A minibinder against a DUF2795 domain-containing protein

The binder covers a mostly helical surface of its target, a DUF2795 domain-containing protein. Nonpolar side chains from the helices and adjoining loops form a patch there, bordered by polar and charged groups.

Target sequence: MGVRPPSSGDDDDPESVEFGIAAVDAHLRTADLSFPATKDDVAAELGHERIPYDVHGNDVALGEMLDEVQAREFRSRQQLLNELHQPFEEYRQEHSGGMFQQVRSMLPF

Starting binder, 64 residues: QSRKERIKDKFYEALSEASEAKNDEEAARRALKNLEKYAEELNEPLLLSYAREYRRAYDRKFAQ

The structures and binding outcomes here are all predictions, with no experimental measurements behind them.

On the binder's first helix, Tyr12 and Leu15 meet the target around Ile21, while Ser16 and Glu20 reach target Arg29. Its third helix runs from target His85 and Glu89, past Phe19, to Val17. Each mutant is made from, and compared with, the parent sequence, meaning the best design so far.

Following Tyr58→Phe, the binder is predicted to bind the target far less tightly. Tyr58, on the third helix, rests against target Val17, and the mutant has no reliable bound arrangement. Only a hydroxyl is removed, and it has no hydrogen bond to the target in the parent sequence, so the contacts do not explain the size of the loss.

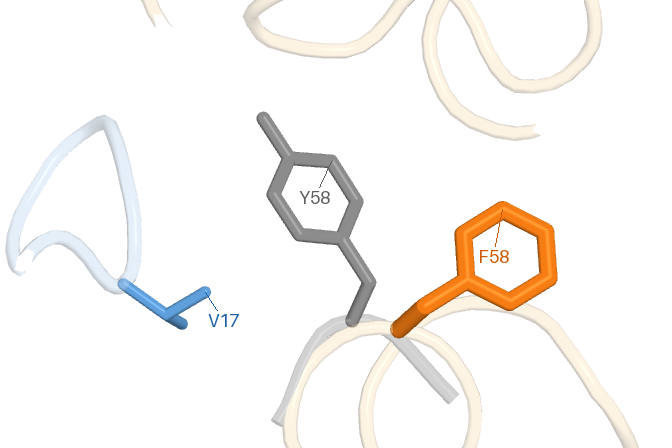
Tyr58→Phe beside target Val17, with the old side chain gray, the new one orange and target residues blue. These views use one predicted model apiece and draw its polar contacts as dashes; the text goes by what most predictions agree on, which may be fewer bonds.

With Tyr12→Arg and Leu46→Phe, the modelled association seems to deteriorate sharply. Tyr12 lies among target Ile21, Gln78, Leu81 and Asn82 and hydrogen-bonds to Asn82, while binder Leu46 touches target Glu89. The mutant cannot be placed with confidence. A charged, flexible arginine may suit the partly nonpolar tyrosine site poorly, but either edit could be responsible.

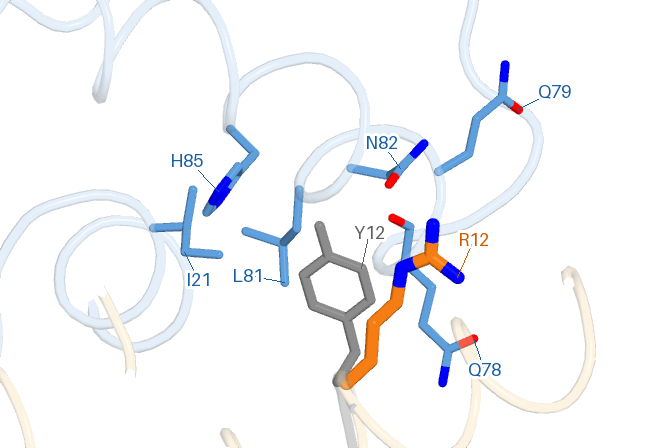
Tyr12→Arg among target Ile21, Gln78, Leu81 and Asn82.

Variant Leu47→Phe behaves as a much improved binder in the prediction. Both side chains lie against target His85 from the third helix, and an aromatic ring plausibly offers the histidine a broader face. Elsewhere, binder Ser16 gains a hydrogen bond to target Asp25, and binder Ser19 switches its hydrogen bond from target Glu18 to Arg29 and touches Ala22. Binder Tyr50 gives up contact with target His85 and its bond to the Ala22 backbone. This mutant becomes the parent sequence.

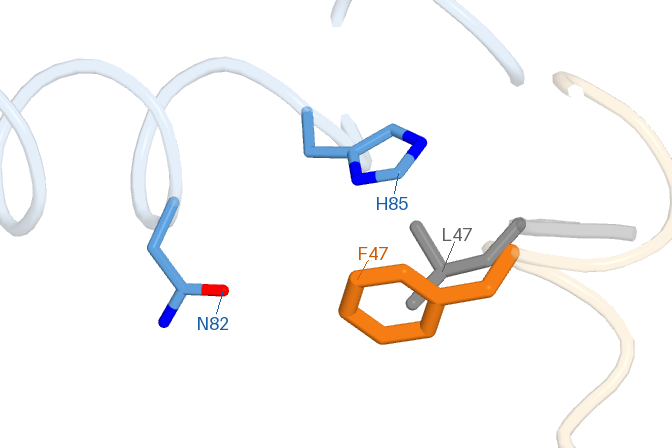
Leu47→Phe beside target Asn82 and His85.

For the variant with Lys10→Arg and Tyr54→Leu, the predicted affinity declines steeply. Lys10, on the first helix, has no lasting contact with the target, whereas Tyr54, on the third, covers target Val17 and Phe19. No dependable complex emerges. Its location makes position 54 the likelier cause, though this pair cannot separate the edits.

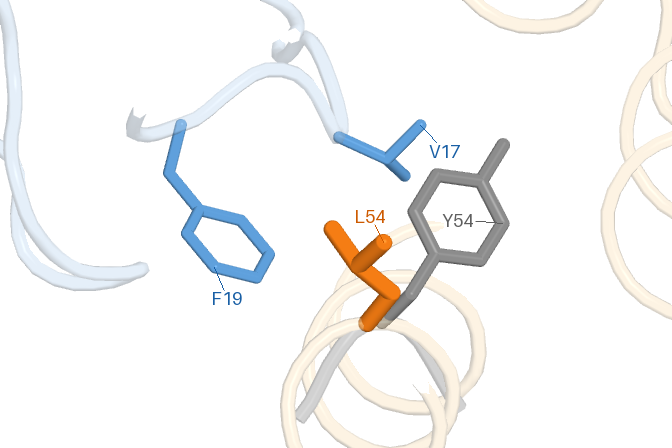
Tyr54→Leu from the double mutant, with target Val17 and Phe19.

Following Tyr54→Leu alone, the binder is expected to bind far less tightly. Again it finds no well-defined position, so this edit is enough to do the damage. Leucine is nonpolar, but it probably lacks the reach and flat surface with which tyrosine spans target Val17 and Phe19.

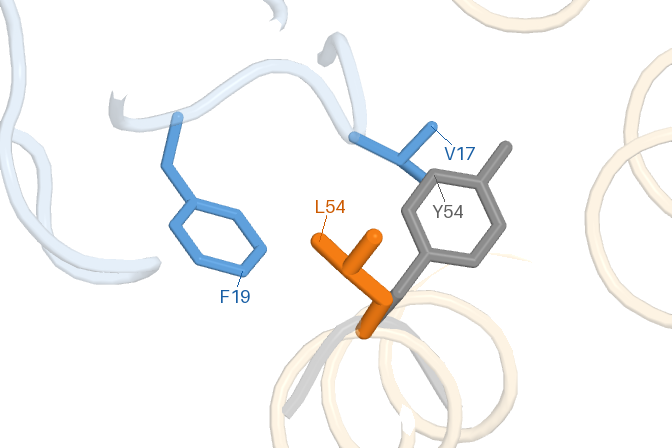
Tyr54→Leu as a single edit, with target Val17 and Phe19.

With Glu53→Asp, the computed association seems to hold. Glu53, on the third helix, touches target Phe19 and Val55 and forms a salt bridge with Arg92. The shorter aspartate keeps the bridge but loses the nonpolar contacts. Among other shifts, binder Tyr50 regains its contacts with target Ala22 and His85, and binder Arg60 loses a hydrogen bond to target His56. These changes may offset one another, and the parent sequence keeps Glu53.

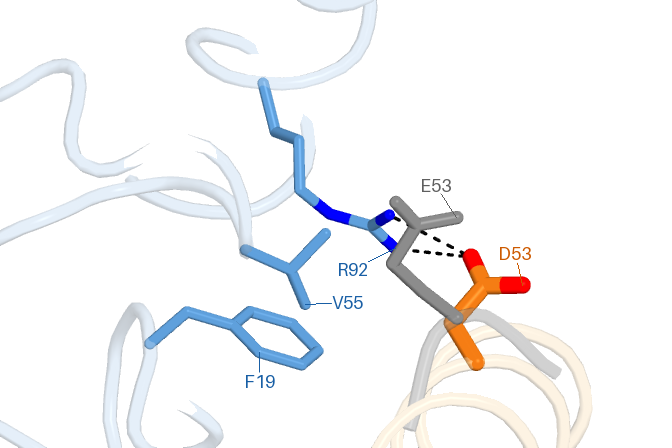
Glu53→Asp near target Phe19, Val55 and Arg92.

Variant Leu15→Phe is modelled as a severely compromised binder. Leu15 fits against target Ile21 and Ala22, and with phenylalanine there the binding mode becomes uncertain. The same substitution helps at position 47, but this site may have too little room for a rigid ring.

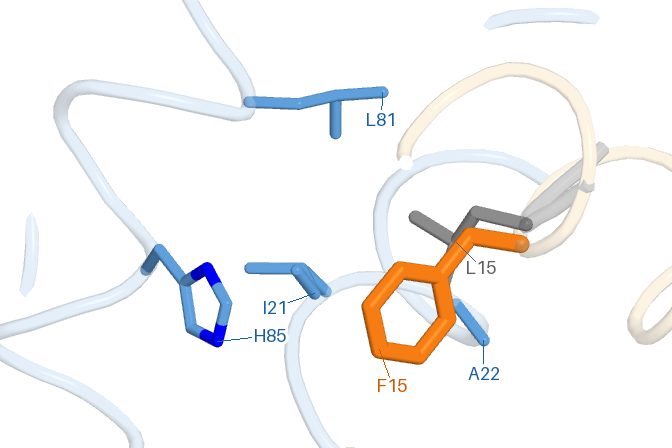
Leu15→Phe among target Ile21, Ala22, Leu81 and His85.

For the Tyr12→Ala variant, the computed affinity falls a long way. No trustworthy placement remains. A methyl group can neither stretch from target Ile21 to Gln78 and Leu81 nor hydrogen-bond to Asn82, so the edit probably leaves this site unfilled.

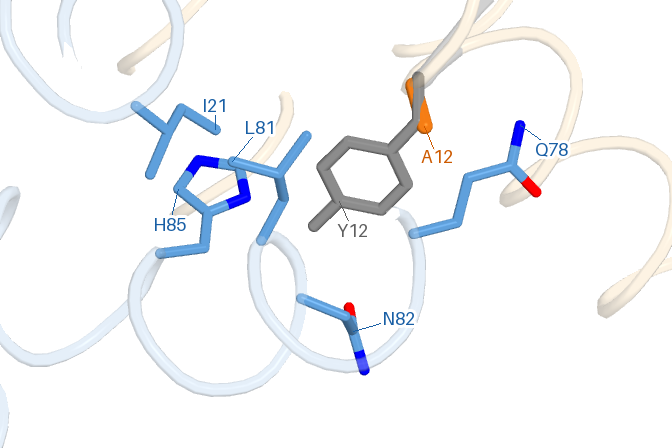
Tyr12→Ala among target Ile21, Gln78, Leu81 and Asn82.

Following Glu53→Ala, the binder is predicted to bind about as tightly as the parent sequence. Alanine still touches target Phe19 but loses Val55 and the salt bridge to Arg92. Taken with the aspartate mutant, this suggests that neither length nor charge matters much here, perhaps because water competes for the charged groups. The edit is not carried forward.

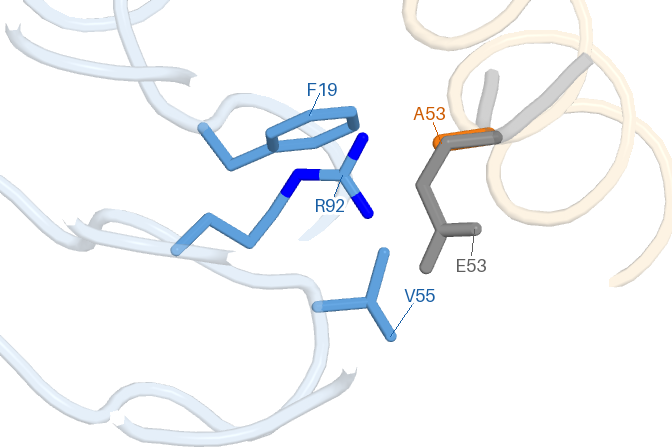
Glu53→Ala near target Phe19, Val55 and Arg92.

With Lys61→Asn, the predicted association seems to deteriorate greatly. Lys61, near the end of the third helix, leans on target Val17, and the mutant yields no convincing complex. Lysine's long hydrocarbon stem may provide a nonpolar surface that the short, polar asparagine cannot match.

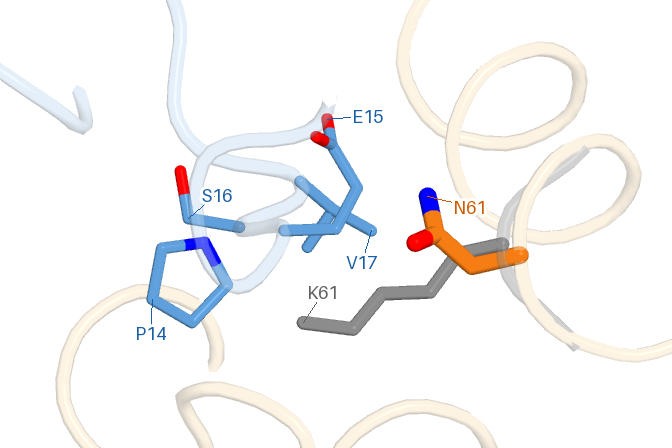
Lys61→Asn beside target Pro14, Glu15, Ser16 and Val17.

The variant with Ser19→Arg and Tyr50→Arg behaves as a badly compromised binder in the model. In the parent sequence, Ser19 touches target Ala22 and hydrogen-bonds to Arg29. Binder Tyr50 lies against target Phe19, Ile21 and Glu89 and bonds to the Phe19 backbone. Where the mutant sits is unclear. Crowding at the small serine's site is one possible cause, but neither edit is tested alone.

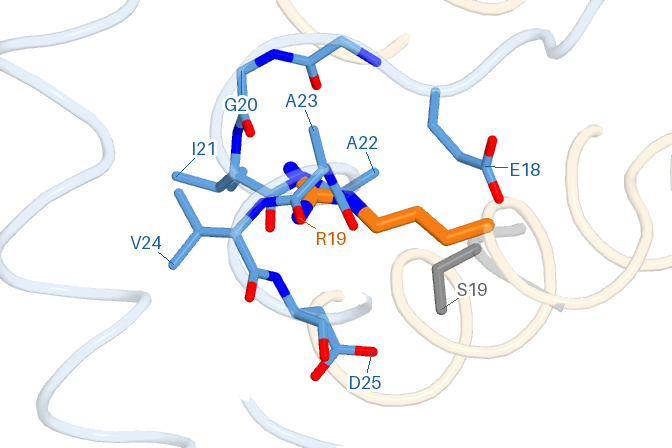
Ser19→Arg beside the target stretch from Glu18 to Asp25.

For the variant with Tyr50→Asp and Lys61→Tyr, the predicted affinity improves greatly. Asp50 gives up the tyrosine's contacts with target Phe19 and Ile21 and hydrogen-bonds to His85, despite the nearby negative charge of target Glu89. Tyr61 keeps the contact with target Val17 and extends to Pro14, whose ring is a natural partner for an aromatic side chain.

Binder Tyr12 now also touches target His85, while binder Ser19 and Lys22 engage target Glu18 through a hydrogen bond and a salt bridge, respectively. Some contacts go, including a hydrogen bond from binder Ser49 to target Glu89. The gain cannot be assigned to either edit, and both join Phe47 in the parent sequence.

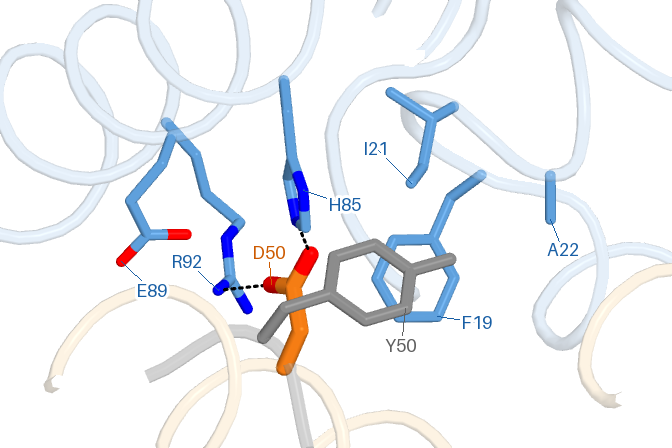
Tyr50→Asp among target Phe19, Ile21, His85 and Glu89.

Following Leu15→Asn and Leu46→His, the binder is expected to bind much less tightly. Leu15 covers target Ile21 and Ala22, and Leu46 now lies along target His85, Gln86 and Glu89. The mutant has no clear seat on the target. Making both side chains more polar probably weakens the packing, though their shares of the loss are unknown.

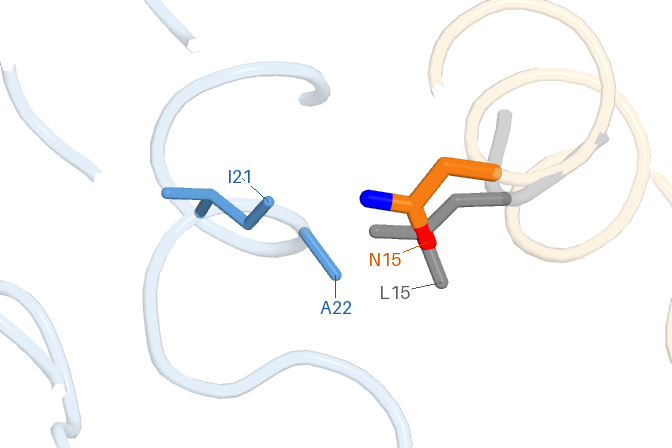
Leu15→Asn beside target Ile21 and Ala22.

With Tyr12→Phe, the modelled association seems to deteriorate severely. The ring still meets target Ile21, Leu81, Asn82 and His85, but the hydrogen bonds to Asn82 and His85 disappear, as does contact with Gln78. Binder Phe11 also loses touch with target His85. The hydroxyl is the only chemical difference, which suggests that its hydrogen bonds anchor this part of the first helix.

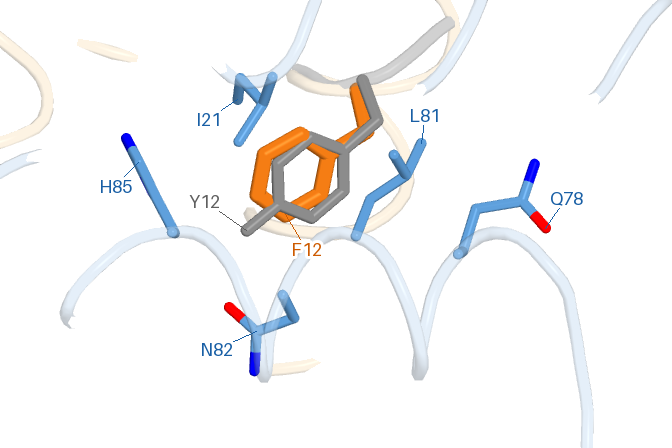
Tyr12→Phe among target Ile21, Gln78, Leu81, Asn82 and His85.

The variant with Tyr12→Val and Tyr61→Asn is predicted to be a heavily compromised binder. Val12 keeps most of the tyrosine's neighbours but loses target His85 and the hydrogen bonds. Asn61 touches target Val17 without reaching Pro14. New hydrogen bonds from binder Asp9 to target Gln78 and Asn82, and from binder Ser49 to target Arg92, apparently do not compensate. Earlier single edits suggest that both positions could contribute.

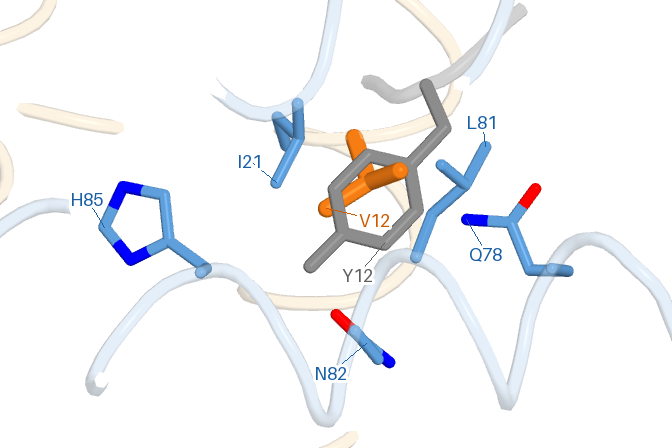
Tyr12→Val among target Ile21, Gln78, Leu81, Asn82 and His85.

For the variant with Ser19→Glu and Leu46→Lys, the computed affinity declines sharply. The binder sits differently on the target. Ser19's hydrogen bond to target Glu18 is gone, and Glu19 touches target Phe100 instead. Lys46 has no stable partner, whereas leucine meets target His85, Gln86 and Glu89. Repulsion between the new glutamate and target Glu18 may disfavor the old arrangement, as may the loss of leucine packing.

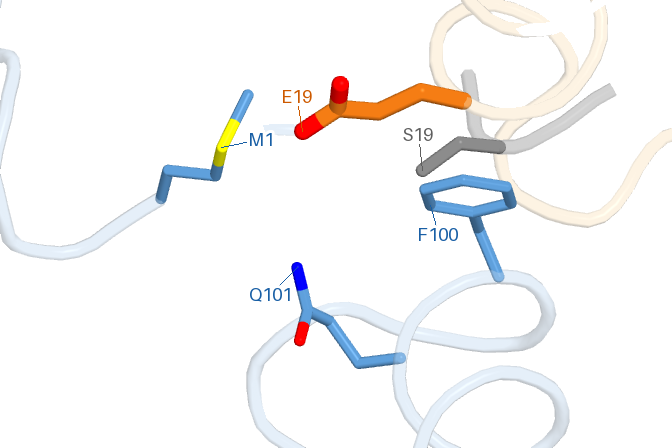
Ser19→Glu with target Met1, Phe100 and Gln101.

The best design overall carries Leu47→Phe, Tyr50→Asp and Lys61→Tyr. It is predicted to bind far better than the starting binder, through a confidently modelled interface.

Final sequence: QSRKERIKDKFYEALSEASEAKNDEEAARRALKNLEKYAEELNEPLFLSDAREYRRAYDRYFAQ

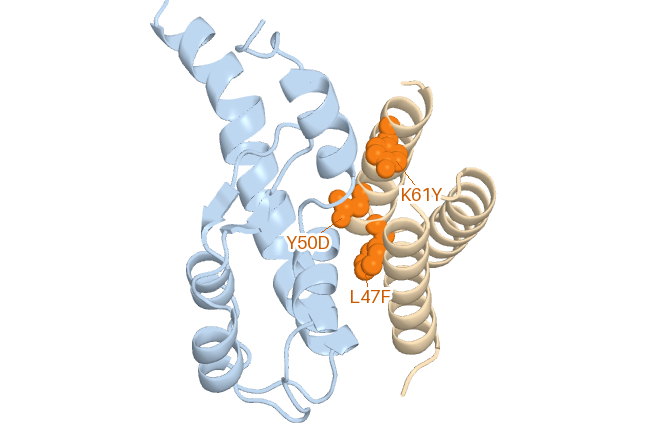
The final complex, with the target pale blue, the binder pale orange and side chains that differ from the start as orange spheres.

On the binder's first helix, the predictions favor tyrosine at position 12, with its ring against target Ile21 and Leu81 and its hydroxyl bonding to Asn82 and His85, and leucine at position 15 over target Ile21 and Ala22. On the third helix they favor aromatic side chains: Phe47 against target His85, Tyr54 on target Phe19 and Ala22, where it now also bonds to the backbone, and Tyr58 on target Val17. Asp50 and Tyr61 are favored as a pair, the first bonding to target His85 and the second covering target Pro14 and Val17. Position 53 is permissive, and its salt bridge appears dispensable.

The predictions argue against removing the hydroxyl at binder position 12 or 58, enlarging Leu15 to phenylalanine, reducing Tyr54 to leucine, or placing asparagine at 61. Charged replacements for Ser19 and all tested replacements for Leu46 also fare poorly, but only alongside other edits, so the case for a small polar residue at 19 and leucine at 46 is less certain.